# Nanobody mutations against an ABM domain-containing protein from Chloroflexota

Target: MPIYKTARFQVREDAIEIAKVAIETFVATVKAKEPKTLYYTSWQERDGPSRFLHHFAFEDEVAEQFHRETEWVQEFVSILYPTLVSDGVEFIDYIAVATTQR

Starting nanobody, numbered sequentially: QVQLQESGGGLVQPGGSLRLSCAASGSNSSKNPMGWYRQVPGKERELVATILSSGRTRFADSARGRFTISRGNAKNTVYLQMNNLKPEDTAVYYCWSFSGDKYMTGTWGQGTQVTVSS

Modelled complex:
């Protein structure tokens, strides 16, 4: 059963570019090294550029656990988490209802 | 349920050295990535050094060449060796740890003061 998740967070305004660079490197690594991560997309809010939404999915719980334990996740969170404003990252799990994607 | 306790801060003269310790309580903490961040009053916390589960390390430019980070043999302790200290290194130093469990939790210590002054 696929695992669908979002991660929502806000960085300090002086850390937006640092965060974007870290995100680009991280997502490229996920694409190259995680064949069981079905997709991983990062969006920046247009009108609130310090706020981000990651939308991602795993093939199953084993793929999700693998993702969490990789060195590139460790590298990414060590850069990202110190830049966050006080609420941290909000993770939410979803059940798929419908999609236009095949 | 990781808890972090820093120690080793204090007053030191310019050019001196200090060794900060961070003890993590909670099981298998030695496998978690850990690091040191510092904060000067009125400014944001900034990276000093991190060490990954693999032992790979990362340093801020201001620390590179002067500081080293290592894990103790007792898997739950991380050290920051700070050499050739300068007045601009004066800050509160915080230990940080990340859990790779489903909660993806970052945990901060209470901080230890480092003051570099003559």

All structures and outcomes here are computed predictions, untested by experiment.

## Round 1: W96->F/F98->Y

Problem: In the binder's CDR3, W96 rests on target V77, S78 and Y81, and F98 on target V73, V77 and Y81. What does changing both rings do?

Solution: It is predicted to diminish binding, so the starting design remains the parent. F96 reaches only target Y81, and Y98 target V77 and S78. The new rings probably cover this largely hydrophobic helix face less fully.

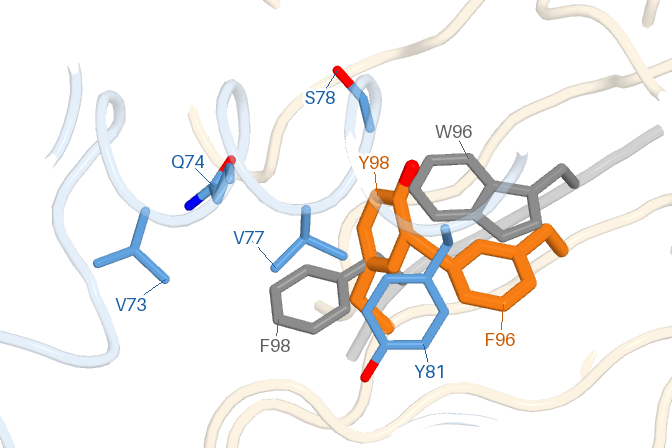
W96->F/F98->Y near target V73, V77, S78 and Y81, with old side chains gray, new ones orange and target residues blue. Dashes in these pictures mark polar contacts in a single prediction; the discussion ignores those that don't recur across predictions.

## Round 2: S53->Y/Y103->F

Problem: Binder S53, in CDR2, hydrogen-bonds to target Q74 through backbone and side chain, while CDR3's Y103 grazes target F91. How does this pair fare?

Solution: It ranks far lower, with no reliable docking. Tyrosine may be too bulky for position 53, though Y103->F could contribute.

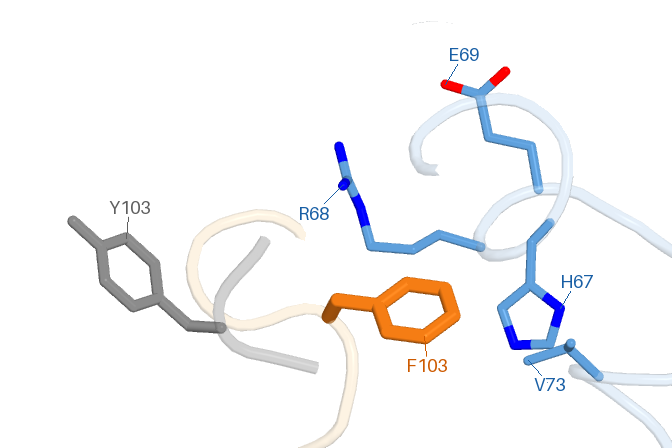
Y103->F overlaid on the parent's pose, near target H67, R68, E69 and V73.

## Round 3: F98->I/D101->K

Problem: Binder F98 spans target V73, V77 and Y81, and D101's backbone bonds to target R68. What follows from isoleucine and lysine?

Solution: The variant is expected to be a weaker binder. I98 keeps only target V77, and binder positions 100, 101 and 104 all release target R68, despite new packing on target E90 and Y81. Losing the ring or placing a positive charge near arginine may unsettle CDR3.

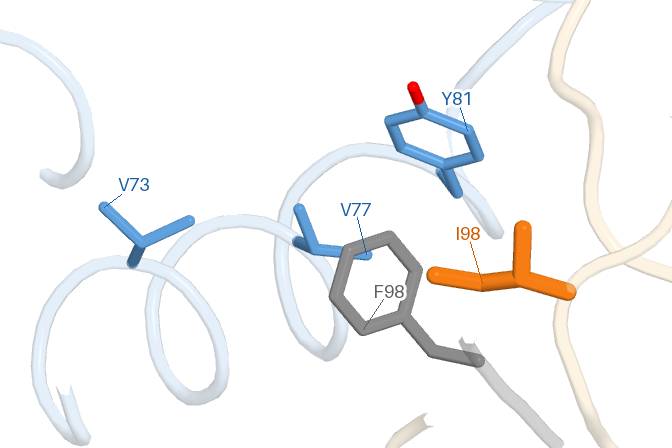
F98->I beside target V73, V77 and Y81.

## Round 4: W96->G/F98->E/G106->A

Problem: Binder W96 and F98 cover the target helix around V77, and CDR3's G106 skims target Y81. What if all three change?

Solution: The design ranks far lower and finds no dependable pose. Removing both rings and putting a charge against valines probably dismantles the hydrophobic contact.

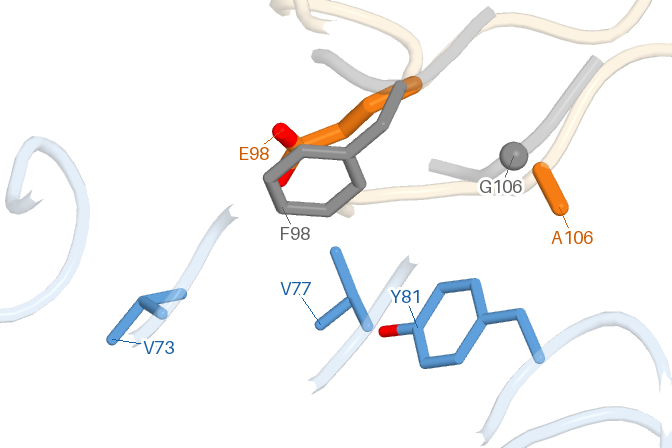
F98->E/G106->A overlaid on the parent's pose, near target V73, V77 and Y81.

## Round 5: W96->E/K102->Y

Problem: Binder W96 lies on target V77, S78 and Y81, while CDR3's K102 brushes target R68. What do these mutations do?

Solution: They are predicted to diminish binding sharply, leaving placement uncertain. Glutamate likely substitutes poorly for a broad nonpolar ring, although Y102 may share responsibility.

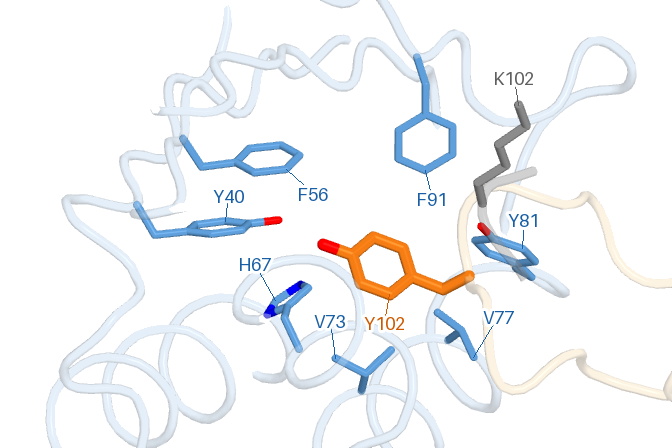
K102->Y overlaid on the parent's pose, near target H67, V73, V77, Y81 and F91.

## Round 6: L52->K/G100->S

Problem: Binder L52, in CDR2, touches target Q74, and G100's backbone, in CDR3, bonds to target R68. How do two polar replacements fare?

Solution: The variant is expected to be a stronger binder and becomes the parent. K52 lies along target E71, Q74 and E75, forming a salt bridge with E75. S100 keeps the backbone bond and adds target E69, though binder D101 loses its bond to target R68. Lysine plausibly suits this acidic patch, but either mutation could account for the gain.

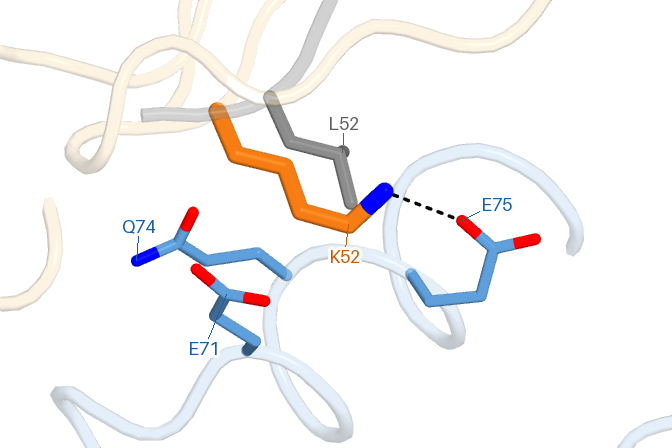
L52->K beside target E71, Q74 and E75.

## Round 7: S53->N/G106->D

Problem: Binder S53 bonds twice to target Q74, and G106 hardly reaches target Y81. What happens with larger polar residues?

Solution: The design ranks lower. N53 loses both bonds. D106 meets target Y81 and S100 gains a bond to target R68, but binder W96 leaves target Y81 and F98 leaves target V73. The losses apparently outweigh the gains.

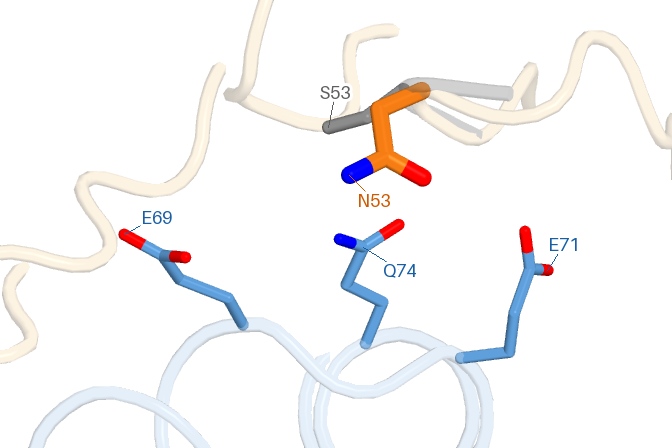
S53->N near target E69, E71 and Q74.

## Round 8: T57->E/K102->R/G106->Q

Problem: Binder T57, in CDR2, has no lasting target contact, while K102 and G106 graze target R68 and Y81, respectively. What is the effect?

Solution: Predicted binding is about unchanged, and the parent stays. E57 and R102 add no contacts. Q106 packs against target Y81 and bonds to its backbone, but binder W96 loses that residue, perhaps an even trade.

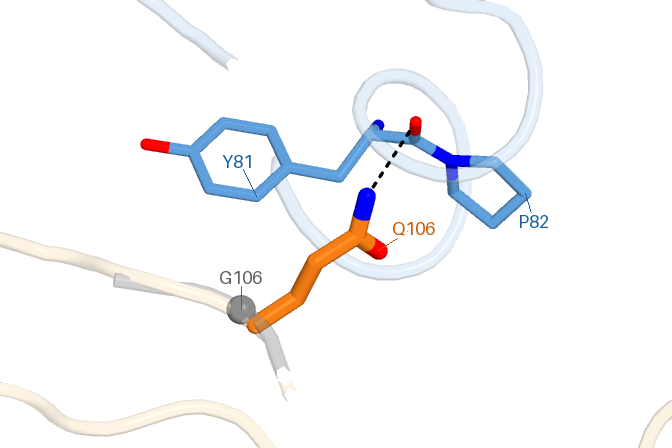
G106->Q beside target Y81 and P82.

## Round 9: K52->L/R58->K/K102->P

Problem: Binder K52 and R58, both in CDR2, form salt bridges with target E75, and K102 brushes target R68. How does this trio fare?

Solution: A much weaker binder is expected, with no trustworthy pose. Leucine cannot form a salt bridge, but the starting design docked with it, so shortening residue 58 or stiffening CDR3 with proline probably matters too.

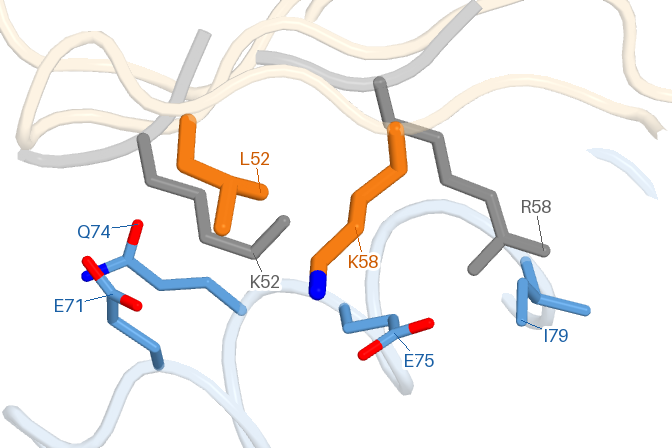
K52->L/R58->K near target E71, Q74, E75 and I79.

## Round 10: P33->D/K102->G

Problem: Binder P33, in CDR1, sits against target Q74, while K102 skims target R68. What do aspartate and glycine do?

Solution: They rank far lower, and docking becomes uncertain. Aspartate may be unwelcome near the target's acidic patch, or glycine may loosen CDR3.

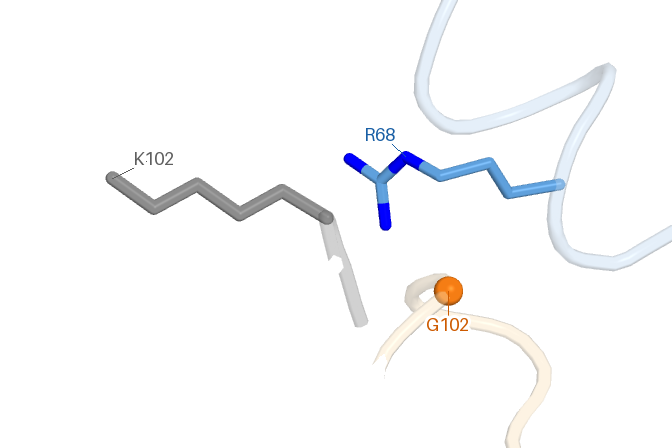
K102->G overlaid on the parent's pose, near target R68.

## Round 11: R56->Y/F98->T

Problem: Binder R56, in CDR2, forms a salt bridge with target E71, and F98 covers target V73, V77 and Y81. What if both change?

Solution: Binding is predicted to diminish greatly, with no clear pose. Giving up a charge pair and an aromatic contact together is the likely cause.

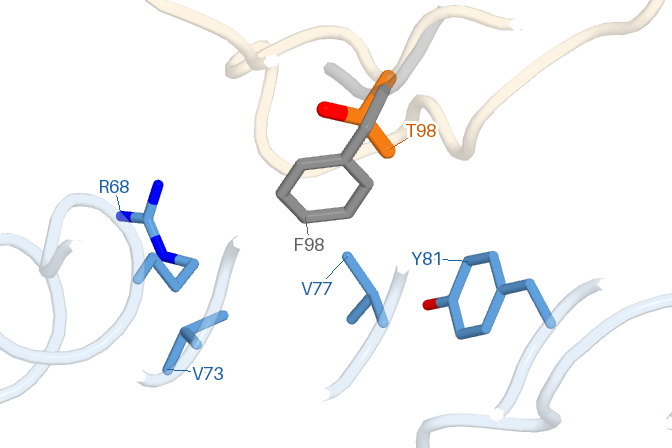
F98->T overlaid on the parent's pose, near target R68, V73, V77 and Y81.

## Round 12: K52->Y/D101->Y

Problem: Binder K52 contacts target E71, Q74 and E75, while D101 now only grazes target R68. How do two tyrosines fare?

Solution: The variant ranks far lower and lacks a reliable pose. Y52 gives up the positive charge and may crowd the helix, while Y101's share is unknown.

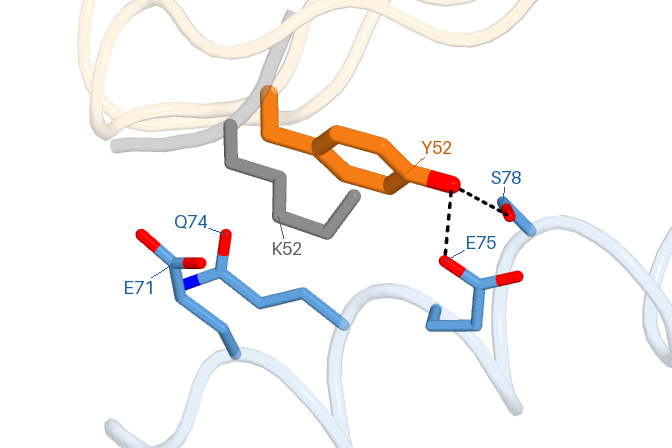
K52->Y near target E71, Q74, E75 and S78.

## Round 13: P33->E/K52->R/S100->T

Problem: Binder P33 touches target Q74, K52 pairs with target E75, and S100 contacts target R68 and E69. What results?

Solution: This is expected to be a far weaker binder. E33 loses contact, R52 bonds to target Q74 instead of E75, and T100 keeps only target R68. Binder S53 and S54 lose their hydrogen bonds, though K102 gains a salt bridge with target D93. CDR2 seems displaced despite retaining its charge.

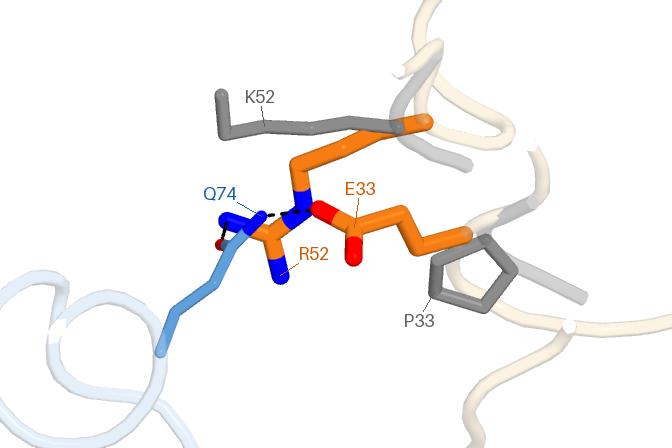
P33->E/K52->R near target Q74, with the old binder overlaid on the new pose.

## Round 14: K52->E/W96->Y/S100->A

Problem: Binder K52 pairs with target E75, W96 covers target V77, S78 and Y81, and S100 contacts target R68 and E69. What do these replacements do?

Solution: They are predicted to diminish binding severely. E52 sits near target E71, and Y96 hardly reaches the helix, though A100 holds target R68. Binder S54 loses target E71, and R58 trades target E75 for S78. Charge repulsion and thinner packing probably both contribute.

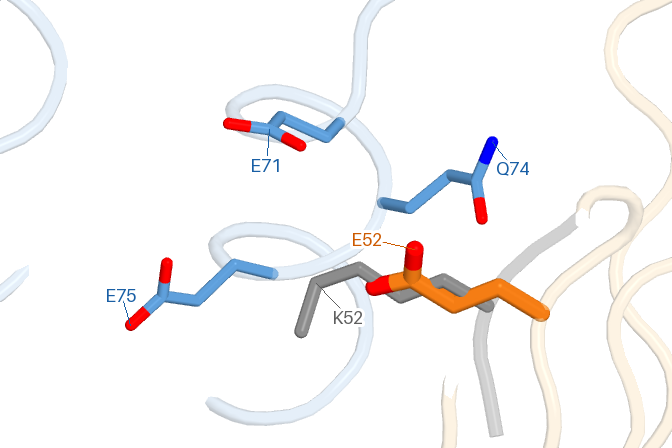
K52->E beside target E71, Q74 and E75.

## Round 15: R58->K/K102->R

Problem: Binder R58 forms a salt bridge with target E75, and K102 brushes target R68. What if arginine and lysine swap?

Solution: The design ranks far lower, without a dependable pose. Both charges are preserved and K102->R was tolerated in round 8. Lysine's shorter reach might matter in this parent, but the contacts do not explain the drop.

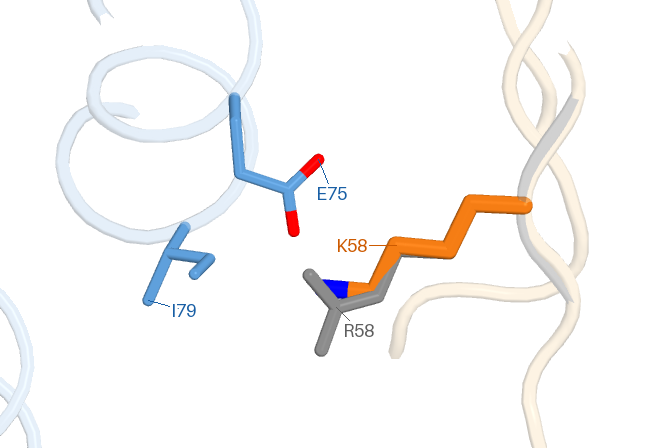
R58->K overlaid on the parent's pose, near target E75 and I79.

## Round 16: P33->A/S53->T

Problem: Binder P33 rests on target Q74, to which S53 bonds twice. How do alanine and threonine fare?

Solution: They are predicted to boost binding, and this design becomes the parent. A33 keeps its contact, T53 keeps both bonds and adds packing, and binder F98 now reaches target Q74 too. Threonine's extra methyl may tighten the fit while preserving the hydroxyl, though alanine could also help.

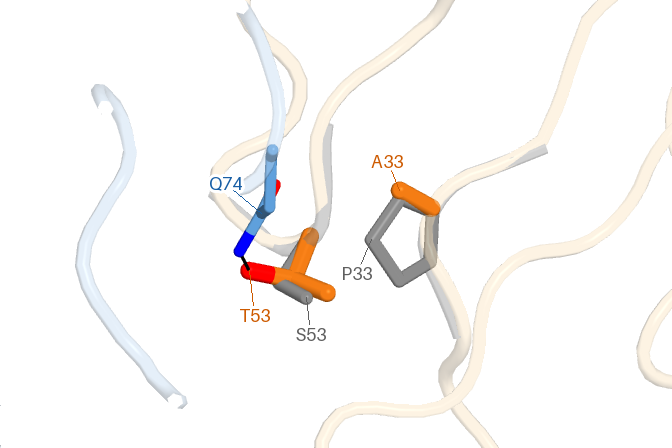
P33->A/S53->T around target Q74.

## Round 17: S54->G/D101->N

Problem: Binder S54, in CDR2, hydrogen-bonds to target E71, and D101 grazes target R68. What do these mutations do?

Solution: A weaker binder is expected. G54 has no hydroxyl to make that bond, while N101 still only grazes target R68, making the lost bond the likelier cause.

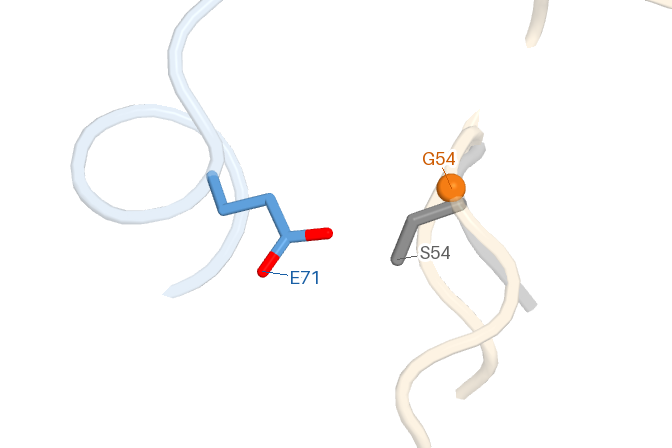
S54->G beside target E71.

## Round 18: S29->V/R58->K/G106->Q

Problem: Binder S29, in CDR1, has no steady contact, R58 pairs with target E75, and G106 skims target Y81. How does this combination fare?

Solution: It ranks higher and is kept. V29 stays clear of the target, K58 retains the salt bridge, and Q106 packs against target Y81 and bonds to its backbone as binder W96 leaves it. Q106 came with no net gain in round 8, and K58 with steep drops in rounds 9 and 15, so context seems to matter and no single mutation earns the credit.

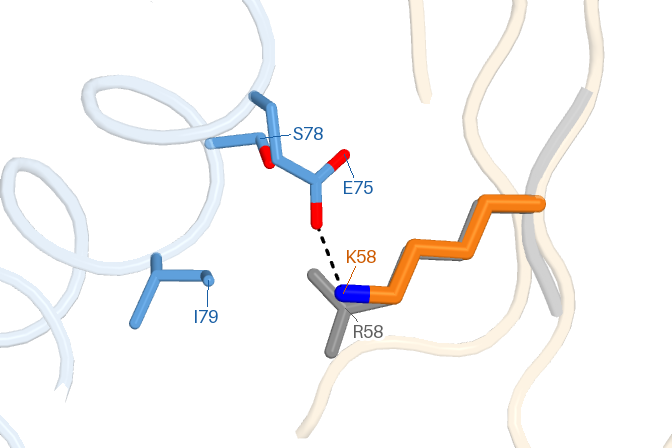
R58->K near target E75, S78 and I79.

## What the target wants from a binder

The best design carries S29->V/P33->A/L52->K/S53->T/R58->K/G100->S/G106->Q. It ranks far higher than the start and has a confidently predicted interface.

Final nanobody: QVQLQESGGGLVQPGGSLRLSCAASGSNVSKNAMGWYRQVPGKERELVATIKTSGRTKFADSARGRFTISRGNAKNTVYLQMNNLKPEDTAVYYCWSFSSDKYMTQTWGQGTQVTVSS

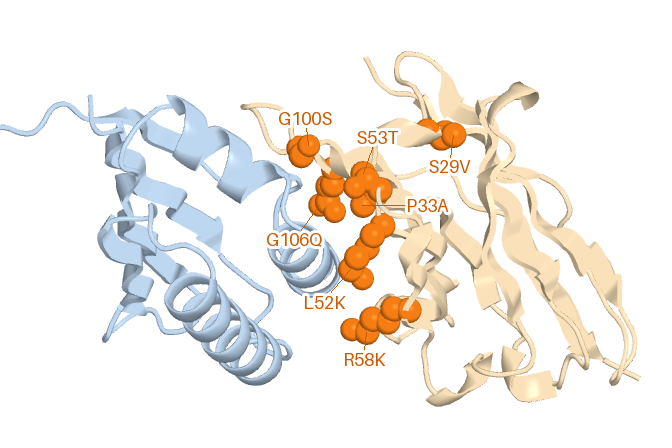
The whole final complex, with the target pale blue, the binder pale orange and changed side chains as orange spheres.

Against target E71 and E75, the predictions favor positive charge: binder K52, R56 and, depending on context, lysine or arginine at 58. They favor small hydroxyl residues at binder 53 and 54, bonding to target Q74 and E71, and a small nonpolar residue at 33.

On the helix face from target V73 to Y81, they favor binder W96 and F98, since every variant replacing either ranks lower. Binder S100 and M104 hold target R68, and Q106 meets target Y81. In the framework, never varied, Y37 and W108 rest on target P82 and E44 pairs with target R12.

The predictions argue against acidic residues at binder 33 or 52, arginine or tyrosine at 52, tyrosine or asparagine at 53, and glycine at 54. Because every round combines mutations, these single-position preferences remain inferences.